# Shaping a nanobody against a phage baseplate plug protein

The target is a phage baseplate plug family protein from bacteria, possibly a single domain of it.

Target sequence: MTISTKLPLFSEDIYRYSVVLAGQVRYLRFYYNQRASSWHVDIENEGHQTVIKGLALVADYPMMQDYSITGWDGYLYLFPKSNAHLINLKDSKFTIAEHYELYHVYVPERDLE

Starting nanobody (VHH): QVQLVESGGGVVQAGGSLRLSCAASGSNFRILRMAWYRQAPGNVRRLVAAIEVFRGKINYEDSVRGRFTISRDNAENTVSLQMNSLKPEDTAIYYCNVDALTPGAPSATDSWGQGTQVTVSS

Structure prediction before any mutation:
């Protein structure tokens, strides 16, 4: 069975919060990169060591599928709320939460239970 | 929500083959995982095979590994189960299961088909 956790999106230029993802405490820091015209996220473990830095949010794509990162399981998915689909992310600074929902997704190793 | 339509069940002799199919439909959703479960009389529903859509990871119950193949049609939101070398022990109701994201949900939701009977006679 797939486990997913909705990750709140806000319109502040930069914000952070903690959440438990796949049994691990994570600190997420979101910020809008004006040069890239896109939202980015930094993720830290419970000890405030970097898991990933500067991950650009991309819609309809499984971000961070790579499990070579120690202790990381699953992926991030930016899901468009409507089939209108063509919300240009570079214009999304103030509207990302209106048009998208962000999830962490993983499948536990023991899927039979 | 997501609706599932299963097909392909029936009666077959031991050693035979069947192909189950399940199509997912609905408004705005994204499938994360597709799976087949089975339930024999007097038993709990158990996983037979699963496929993760984006990572492509496939899991099989040990008793079907090498005999059953799960596959997904890229264009159609359809999952299939090719069942070869069928045994009387494979007799069960087979259920399609889909985990999907839908708008406004706090987490992915799972949907179940109504089940299709597979009967393997010796």
């Amino acid at each position: 069975m797939t486990i997913s956790t909705k990750l709140p999106l806000f319109s502040e230029d930069i914000y952070r919060y903690s959440v438990v993802l796949a049994g691990q405490v994570r600190y997420l820091r979101f910020y809008y990169n004006q040069r890239a015209s896109s939202w980015h996220v930094d993720i830290e473990n419970e000890g405030h060591q970097t898991v990933i830095k500067g991950l650009a949010l991309v819609a309809d794509y499984p971000m961070m599928q790579d499990y070579s990162i120690t202790g990381w399981d699953g992926y991030l998915y930016l899901f468009p709320k409507s089939n209108a689909h063509l919300i240009n992310l570079k214009d999304s600074k103030f509207t990302i939460a209106e048009h998208y929902e962000l999830y962490h997704v993983y499948v536990p190793e023991r899927d039979l239970e | 929500q997501v609706q599932l339509v299963e097909s392909g069940g029936g009666v077959v002799q031991a050693g035979g083959s069947l192909r189950l199919s399940c199509a997912a439909s609905g408004s705005n959703f994204r499938i994360l995982r597709m799976a087949w479960y089975r339930q024999a009389p007097g038993n709990v529903r158990r996983l037979v095979a699963a496929i993760e859509v984006f990572r492509g990871k496939i899991n099989y119950e040990d008793s079907v590994r090498g005999r059953f193949t799960i596959s997904r049609d890229n264009a159609e939101n359809t999952v299939s189960l090719q069942m070869n070398s069928l045994k009387p022990e494979d007799t069960a109701i087979y259920y399609c299961n889909v985990d999907a994201l839908t708008p406004g949900a706090p987490s992915a939701t799972d949907s179940w088909g109504q089940g299709t009977q597979v009967t393997v006679s010796s």

The site covers target strands carrying S4, K6, Y75, Y77, F79, Y103 and V105, with neighboring loops and both ends of the chain. Numbering runs sequentially along each chain and follows no antibody scheme.

All structures and binding outcomes here are computed; none is measured. Each variant is made from, and compared with, the best design so far, called the reference. Mutations are always in the nanobody.

## 1. What happens with L32->M and L101->N?

The variant is expected to be a far weaker binder, and has no reliable pose. In the reference, L32 in CDR1 rests against target T2 and V105, while L101 in CDR3 lies against target Y77, F79 and Y103. Polar asparagine plausibly suits that aromatic patch poorly, though the mutations are not tested separately.

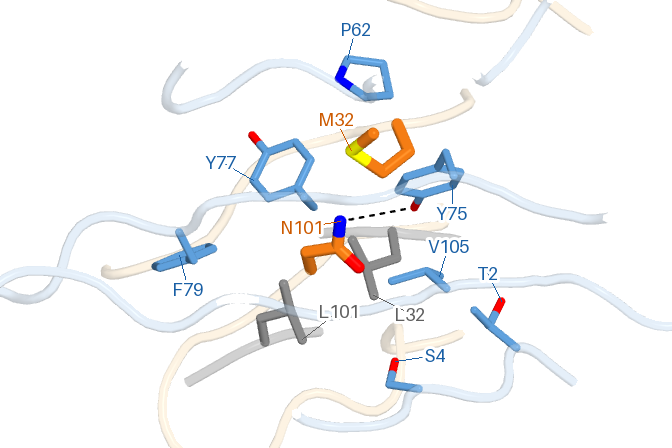
L101->N and L32->M near target Y77, F79 and V105, with old side chains gray, new ones orange and target residues blue. Throughout, dashed lines are the polar contacts of just the one model drawn; some don't hold up in repeat predictions, and the text doesn't count them.

## 2. How do S107->Y and A108->T fare?

This CDR3 pair underperforms in silico. The new tyrosine only grazes target S4, while T108 adds hydrogen bonds to target T2 and S4. Elsewhere, the nanobody's R33 loses target M1, V107 and D111. Extra hydrogen bonds alone do not ensure a better design.

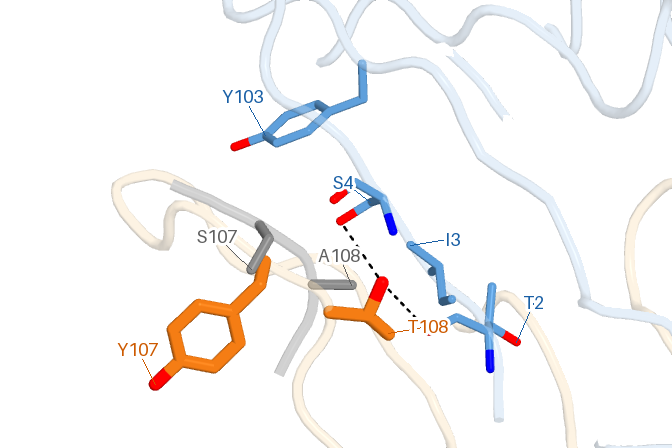
A108->T and S107->Y near target T2, S4 and Y103.

## 3. What comes of L32->M with F54->E?

A weaker binder is expected. M32 keeps the leucine's contacts and adds target Y77. In CDR2, E54 still meets target P62, Y75 and Y77, but a charged carboxylate is probably a poor substitute for a phenyl ring among these largely nonpolar surfaces.

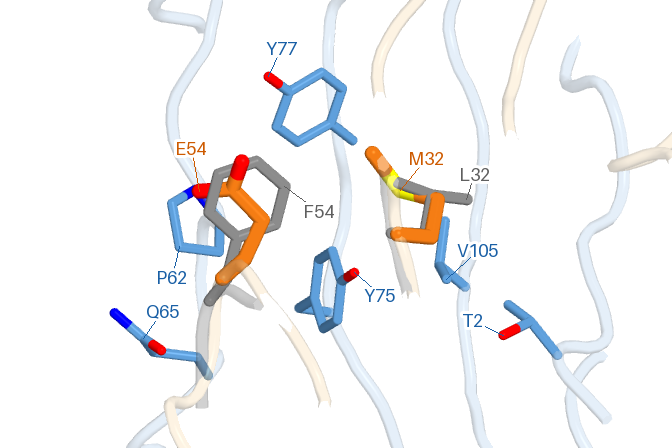
F54->E and L32->M near target P62, Y75, Y77 and V105.

## 4. What about L32->R, R33->H and G104->T?

The variant underperforms badly in silico, with no dependable pose. In the reference, L32 touches target V105, R33 forms a salt bridge with target D111, and the backbone of G104 bonds to target E101. Placing a charge against valine may be costly, but any of the mutations could contribute.

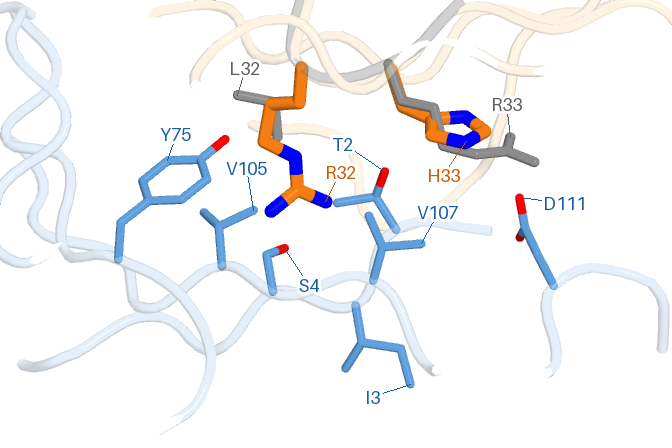
R33->H and L32->R, laid onto the reference pose, near target T2, V105 and D111.

## 5. What do E52->L, R55->K and D110->S do?

Predicted binding stays about the same, and the reference stands. In CDR2, L52 keeps target V107 and adds target L112, while K55 gives up the arginine's salt bridge to target D73. Nanobody position 110 makes no lasting contact either way. The nanobody's R33 also loses its bridge to target D111, so neither bridge appears essential.

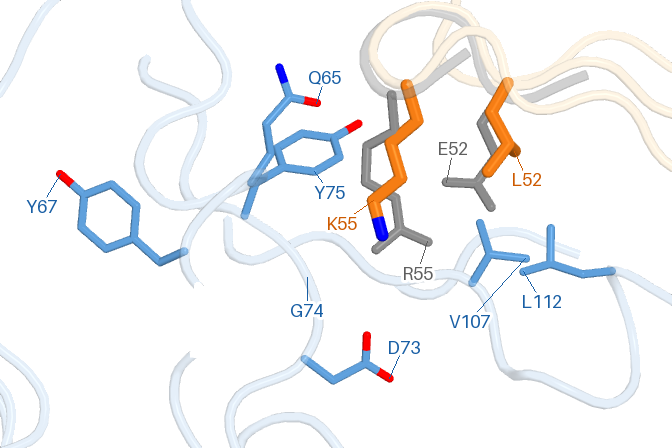
R55->K and E52->L near target D73, V107 and L112.

## 6. Where do D99->E and T102->S lead?

The variant performs about like the reference in silico and is not kept. In CDR3, the longer E99 preserves the hydrogen bonds to target T2 and reaches target M1, while the nanobody's R33 loses M1 and V107. S102, like the threonine, only skims the target.

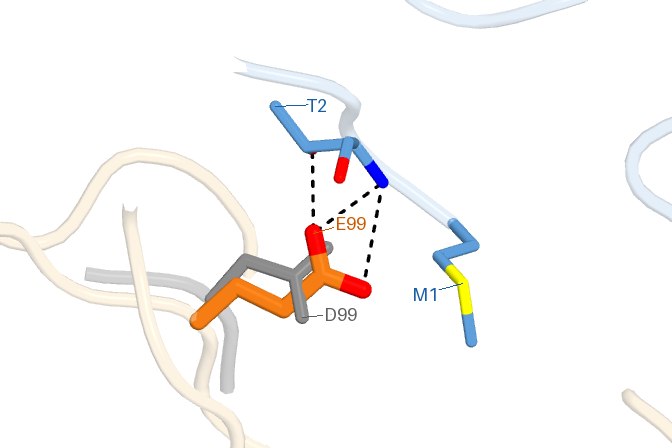
D99->E beside target M1 and T2.

## 7. How does L32->P with D99->Q compare?

It is expected to be a much weaker binder, and cannot be placed with confidence. Proline restricts the backbone and may distort CDR1 where leucine met target V105. Glutamine removes the charge from the side chain that bonded to target T2. Either could matter.

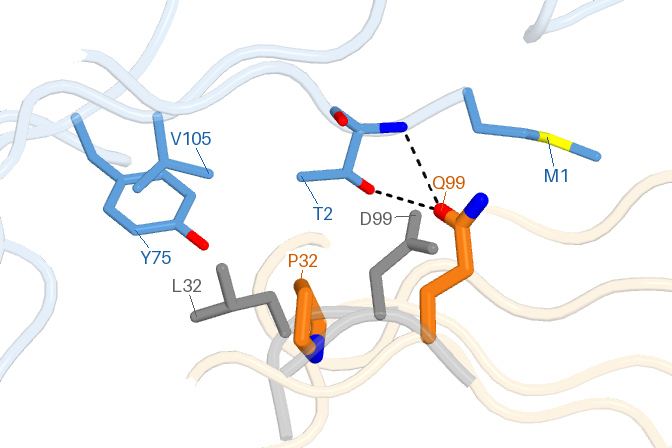
D99->Q and L32->P near target M1, T2 and V105.

## 8. What follows from F54->Q and P103->R?

In silico, the pair underperforms. Q54 retains target P62, Y75 and Y77, but, like glutamate earlier, offers them a polar group in place of a ring. R103 only brushes target F79, against which the proline sat, and the nanobody's G104 loses its backbone bond to target E101. Poorer nonpolar packing at both positions is a plausible cause.

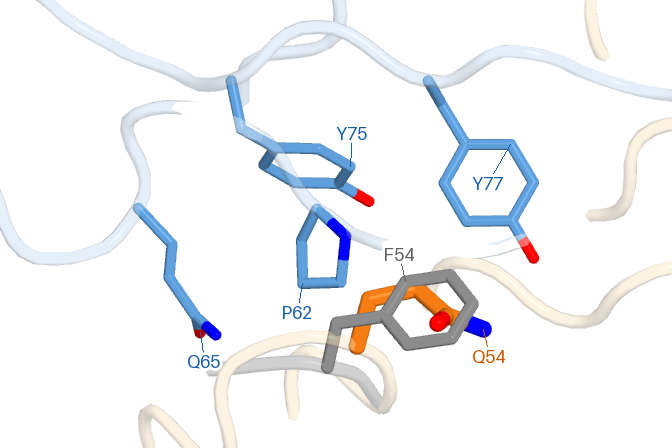
F54->Q among target P62, Q65, Y75 and Y77.

## 9. How do R33->Q, E52->Y and S107->N perform?

The variant is expected to be a weaker binder. Q33 exchanges target M1, V107 and D111 for hydrogen bonds to target T2, while the nanobody's D99 loses its own bonds to T2, suggesting competition for one partner. Y52 still touches target V107, and N107 remains peripheral.

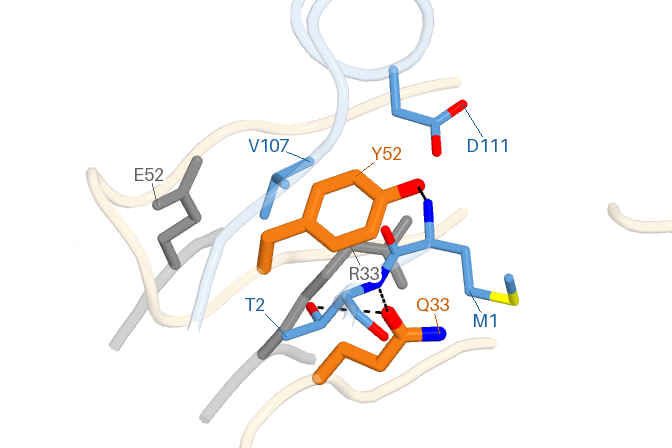
R33->Q and E52->Y near target M1, T2, V107 and D111.

## 10. What results from R30->V, F54->G and L101->F?

The combination underperforms severely in silico and yields no trustworthy pose. In CDR1, valine cannot replace the salt bridge from R30 to target D60. Glycine removes the ring beside target Y75, and phenylalanine may crowd the leucine's place by target Y77 and F79. Their separate costs are unknown.

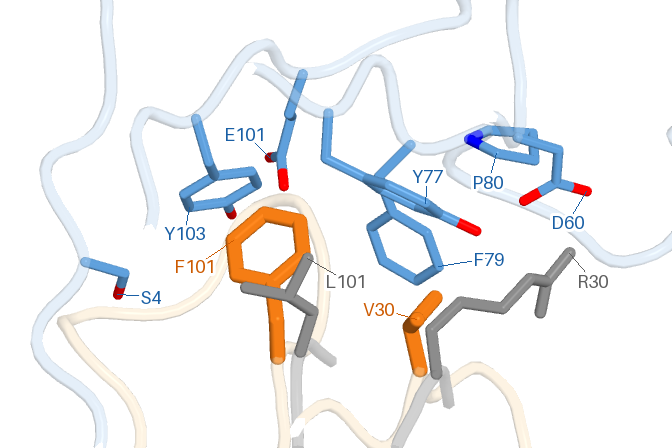
L101->F and R30->V, laid onto the reference pose, near target D60, Y77 and F79.

## 11. What happens with D99->E and A105->K?

This variant is expected to be a stronger binder and becomes the reference. E99 again bonds to target T2 and reaches target M1, while K105 keeps the alanine's backbone bond to target Y103. Since D99->E made little difference alongside T102->S, the lysine may be helping, but it is not isolated and its contacts offer no explanation.

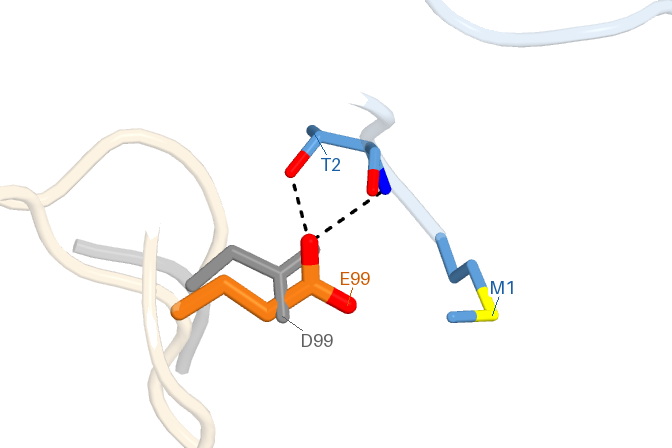
D99->E next to target M1 and T2.

## 12. What about F29->Y, T102->S and S107->T?

The variant underperforms by a wide margin in silico. Y29 and S102 stay at the fringe near target F79, and T107 touches target S4 more lightly than serine did. Elsewhere, the nanobody's N28 and F54 lose hydrogen bonds to target P80 and Q65. These modest shifts do not readily explain so large a drop.

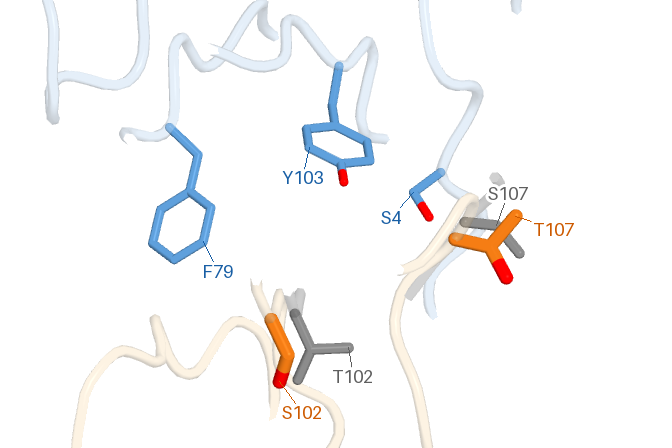
T102->S and S107->T near target S4, F79 and Y103.

## 13. How do R30->S and G104->T fare?

Together they are expected to make a far weaker binder. S30 keeps contact with target Y77 and F79 but loses the salt bridge to target D60. T104 loses the backbone bond to target E101, perhaps because a branched side chain disfavors the loop's shape. Either loss could contribute.

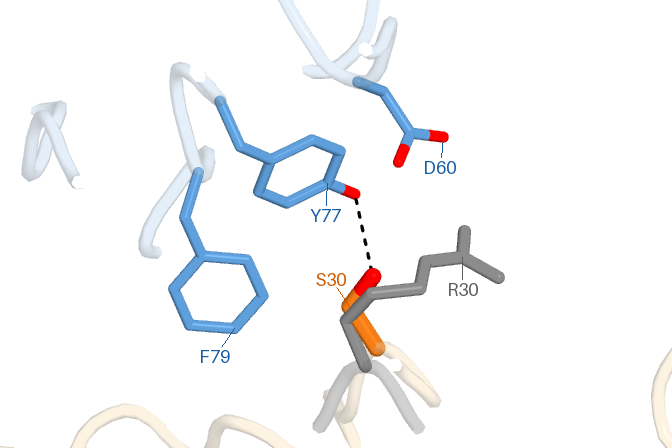
R30->S near target D60, Y77 and F79.

## 14. What comes of R55->Q, G104->N and P106->D?

The variant outperforms the reference in silico and replaces it. Q55 shifts from target Q65 to Y75. N104 keeps the backbone bond to target E101, possibly because asparagine tolerates glycine-like backbone shapes better than threonine. D106 loses the proline's backbone bond to target K6, but the nanobody's K105 gains one. No single mutation can be credited.

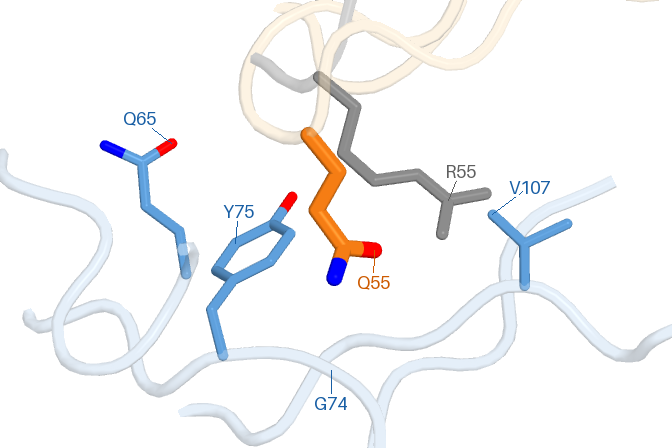
R55->Q near target Q65, Y75 and V107.

## 15. What do N28->Y and L101->D do?

A much weaker binder is expected, and no convincing pose emerges. In CDR1, N28 had bonded to the backbone of target K81 and touched target S82 and N83, where tyrosine may be too bulky. Aspartate would bring a charge into the aromatic patch that L101 covers, probably an unfavorable exchange.

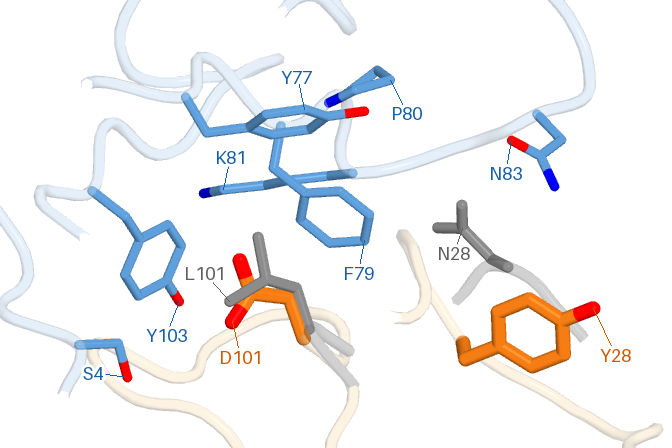
L101->D and N28->Y, laid onto the reference pose, near target Y77, F79, K81 and Y103.

## 16. Where do N28->T and Q55->I lead?

This pair outperforms in silico, and both mutations carry forward. T28 gives up the hydrogen bond to target K81 and nestles against target F79, K81 and S82. I55 keeps target Y75 and adds target V107, while the nanobody's D106 gains a backbone bond to target K6. Better nonpolar contact is a reasonable explanation, though the credit cannot be divided.

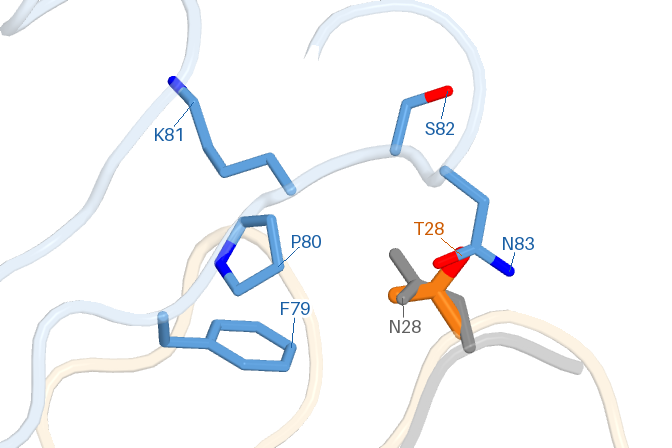
N28->T beside target F79, K81, S82 and N83.

## 17. How does L101->Y with P103->Y compare?

It is expected to be a far weaker binder, with an unreliable pose. The nanobody's L101 and P103 both sat against target F79, the proline also touching target K81. Two large rings may overfill this space, and removing proline may loosen CDR3.

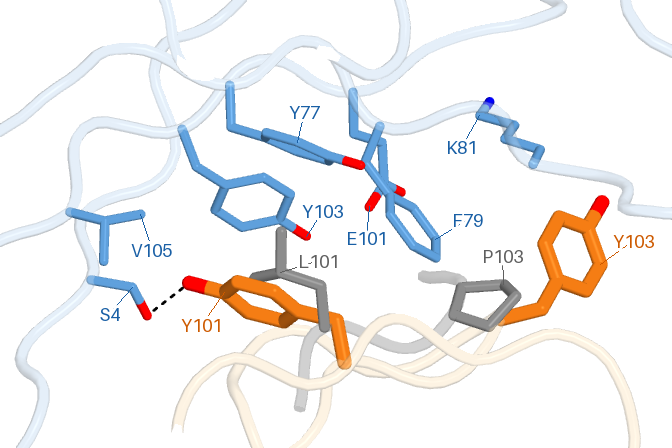
L101->Y and P103->Y near target Y77, F79, K81 and Y103.

## 18. What follows from K57->R and D106->E?

Computed binding is essentially unchanged, so neither is kept. E106 retains the backbone bond to target K6 and adds a salt bridge to it. In CDR2, R57 loses the lysine's contact with target L112. The effects may cancel, or an exposed salt bridge may add little.

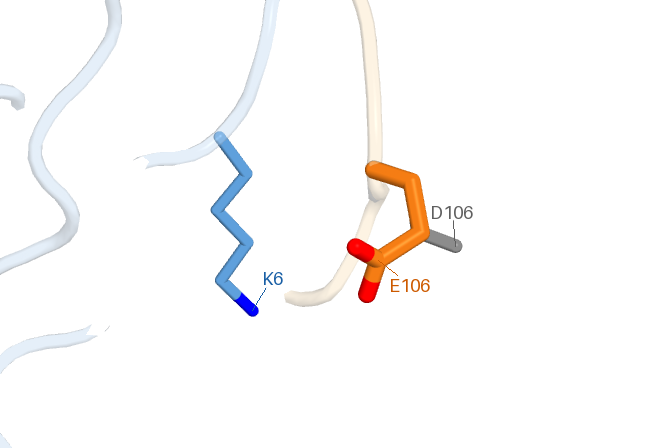
D106->E beside target K6.

## 19. What results from V53->L and K105->G?

The variant underperforms in silico. Nanobody position 53 has no stable target contact before or after. G105 bonds through its backbone to target Y103, as lysine did, and to K6. However, the nanobody's D106 loses its bond to target K6, and I55 loses target V107. Glycine may make CDR3 too flexible, or leucine may shift CDR2.

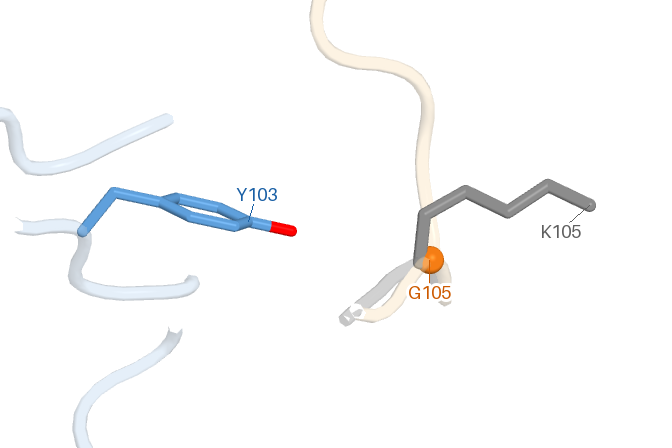
K105->G beside target Y103.

## What does this target want from a binder?

The best design is variant 16, which differs from the start by N28->T, R55->I, D99->E, G104->N, A105->K and P106->D. It is expected to be a far stronger binder than the start, and its interface is modelled with confidence.

Final sequence: QVQLVESGGGVVQAGGSLRLSCAASGSTFRILRMAWYRQAPGNVRRLVAAIEVFIGKINYEDSVRGRFTISRDNAENTVSLQMNSLKPEDTAIYYCNVEALTPNKDSATDSWGQGTQVTVSS

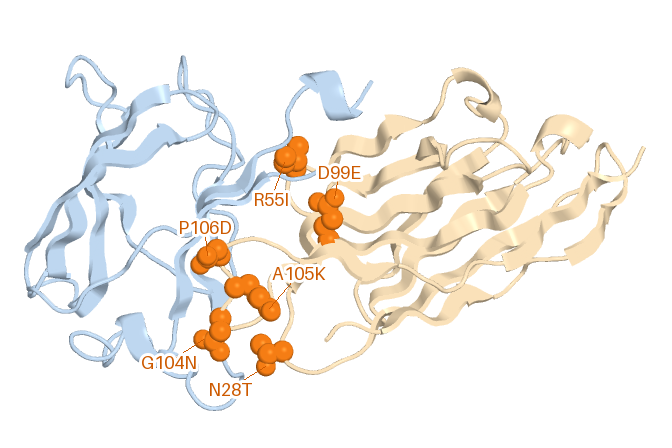
The final complex, with the target pale blue, the nanobody pale orange and side chains that differ from the start as orange spheres.

Because mutations always come in groups, preferences at single positions are inferences. The predictions favor nonpolar side chains over the target's aromatic strands: leucine at nanobody position 101 against target Y77, F79 and Y103, phenylalanine at 54 against target P62, Y75 and Y77, and proline at 103 against target F79. The nanobody's T28, L32 and I55 extend this coverage.

Around that core, they favor arginine at nanobody position 30 facing target D60, and an acidic side chain at 99 bonding to target T2. CDR3 residues 104 to 108 should keep their backbone bonds to target E101, Y103, K6 and S4, with glycine or asparagine at 104 and lysine at 105.

The predictions disfavor variants with polar or aromatic replacements at nanobody position 101, no ring at 54, a shortened side chain at 30, proline or arginine at 32, or threonine at 104. Added hydrogen bonds or salt bridges at the rim bring no clear predicted gain.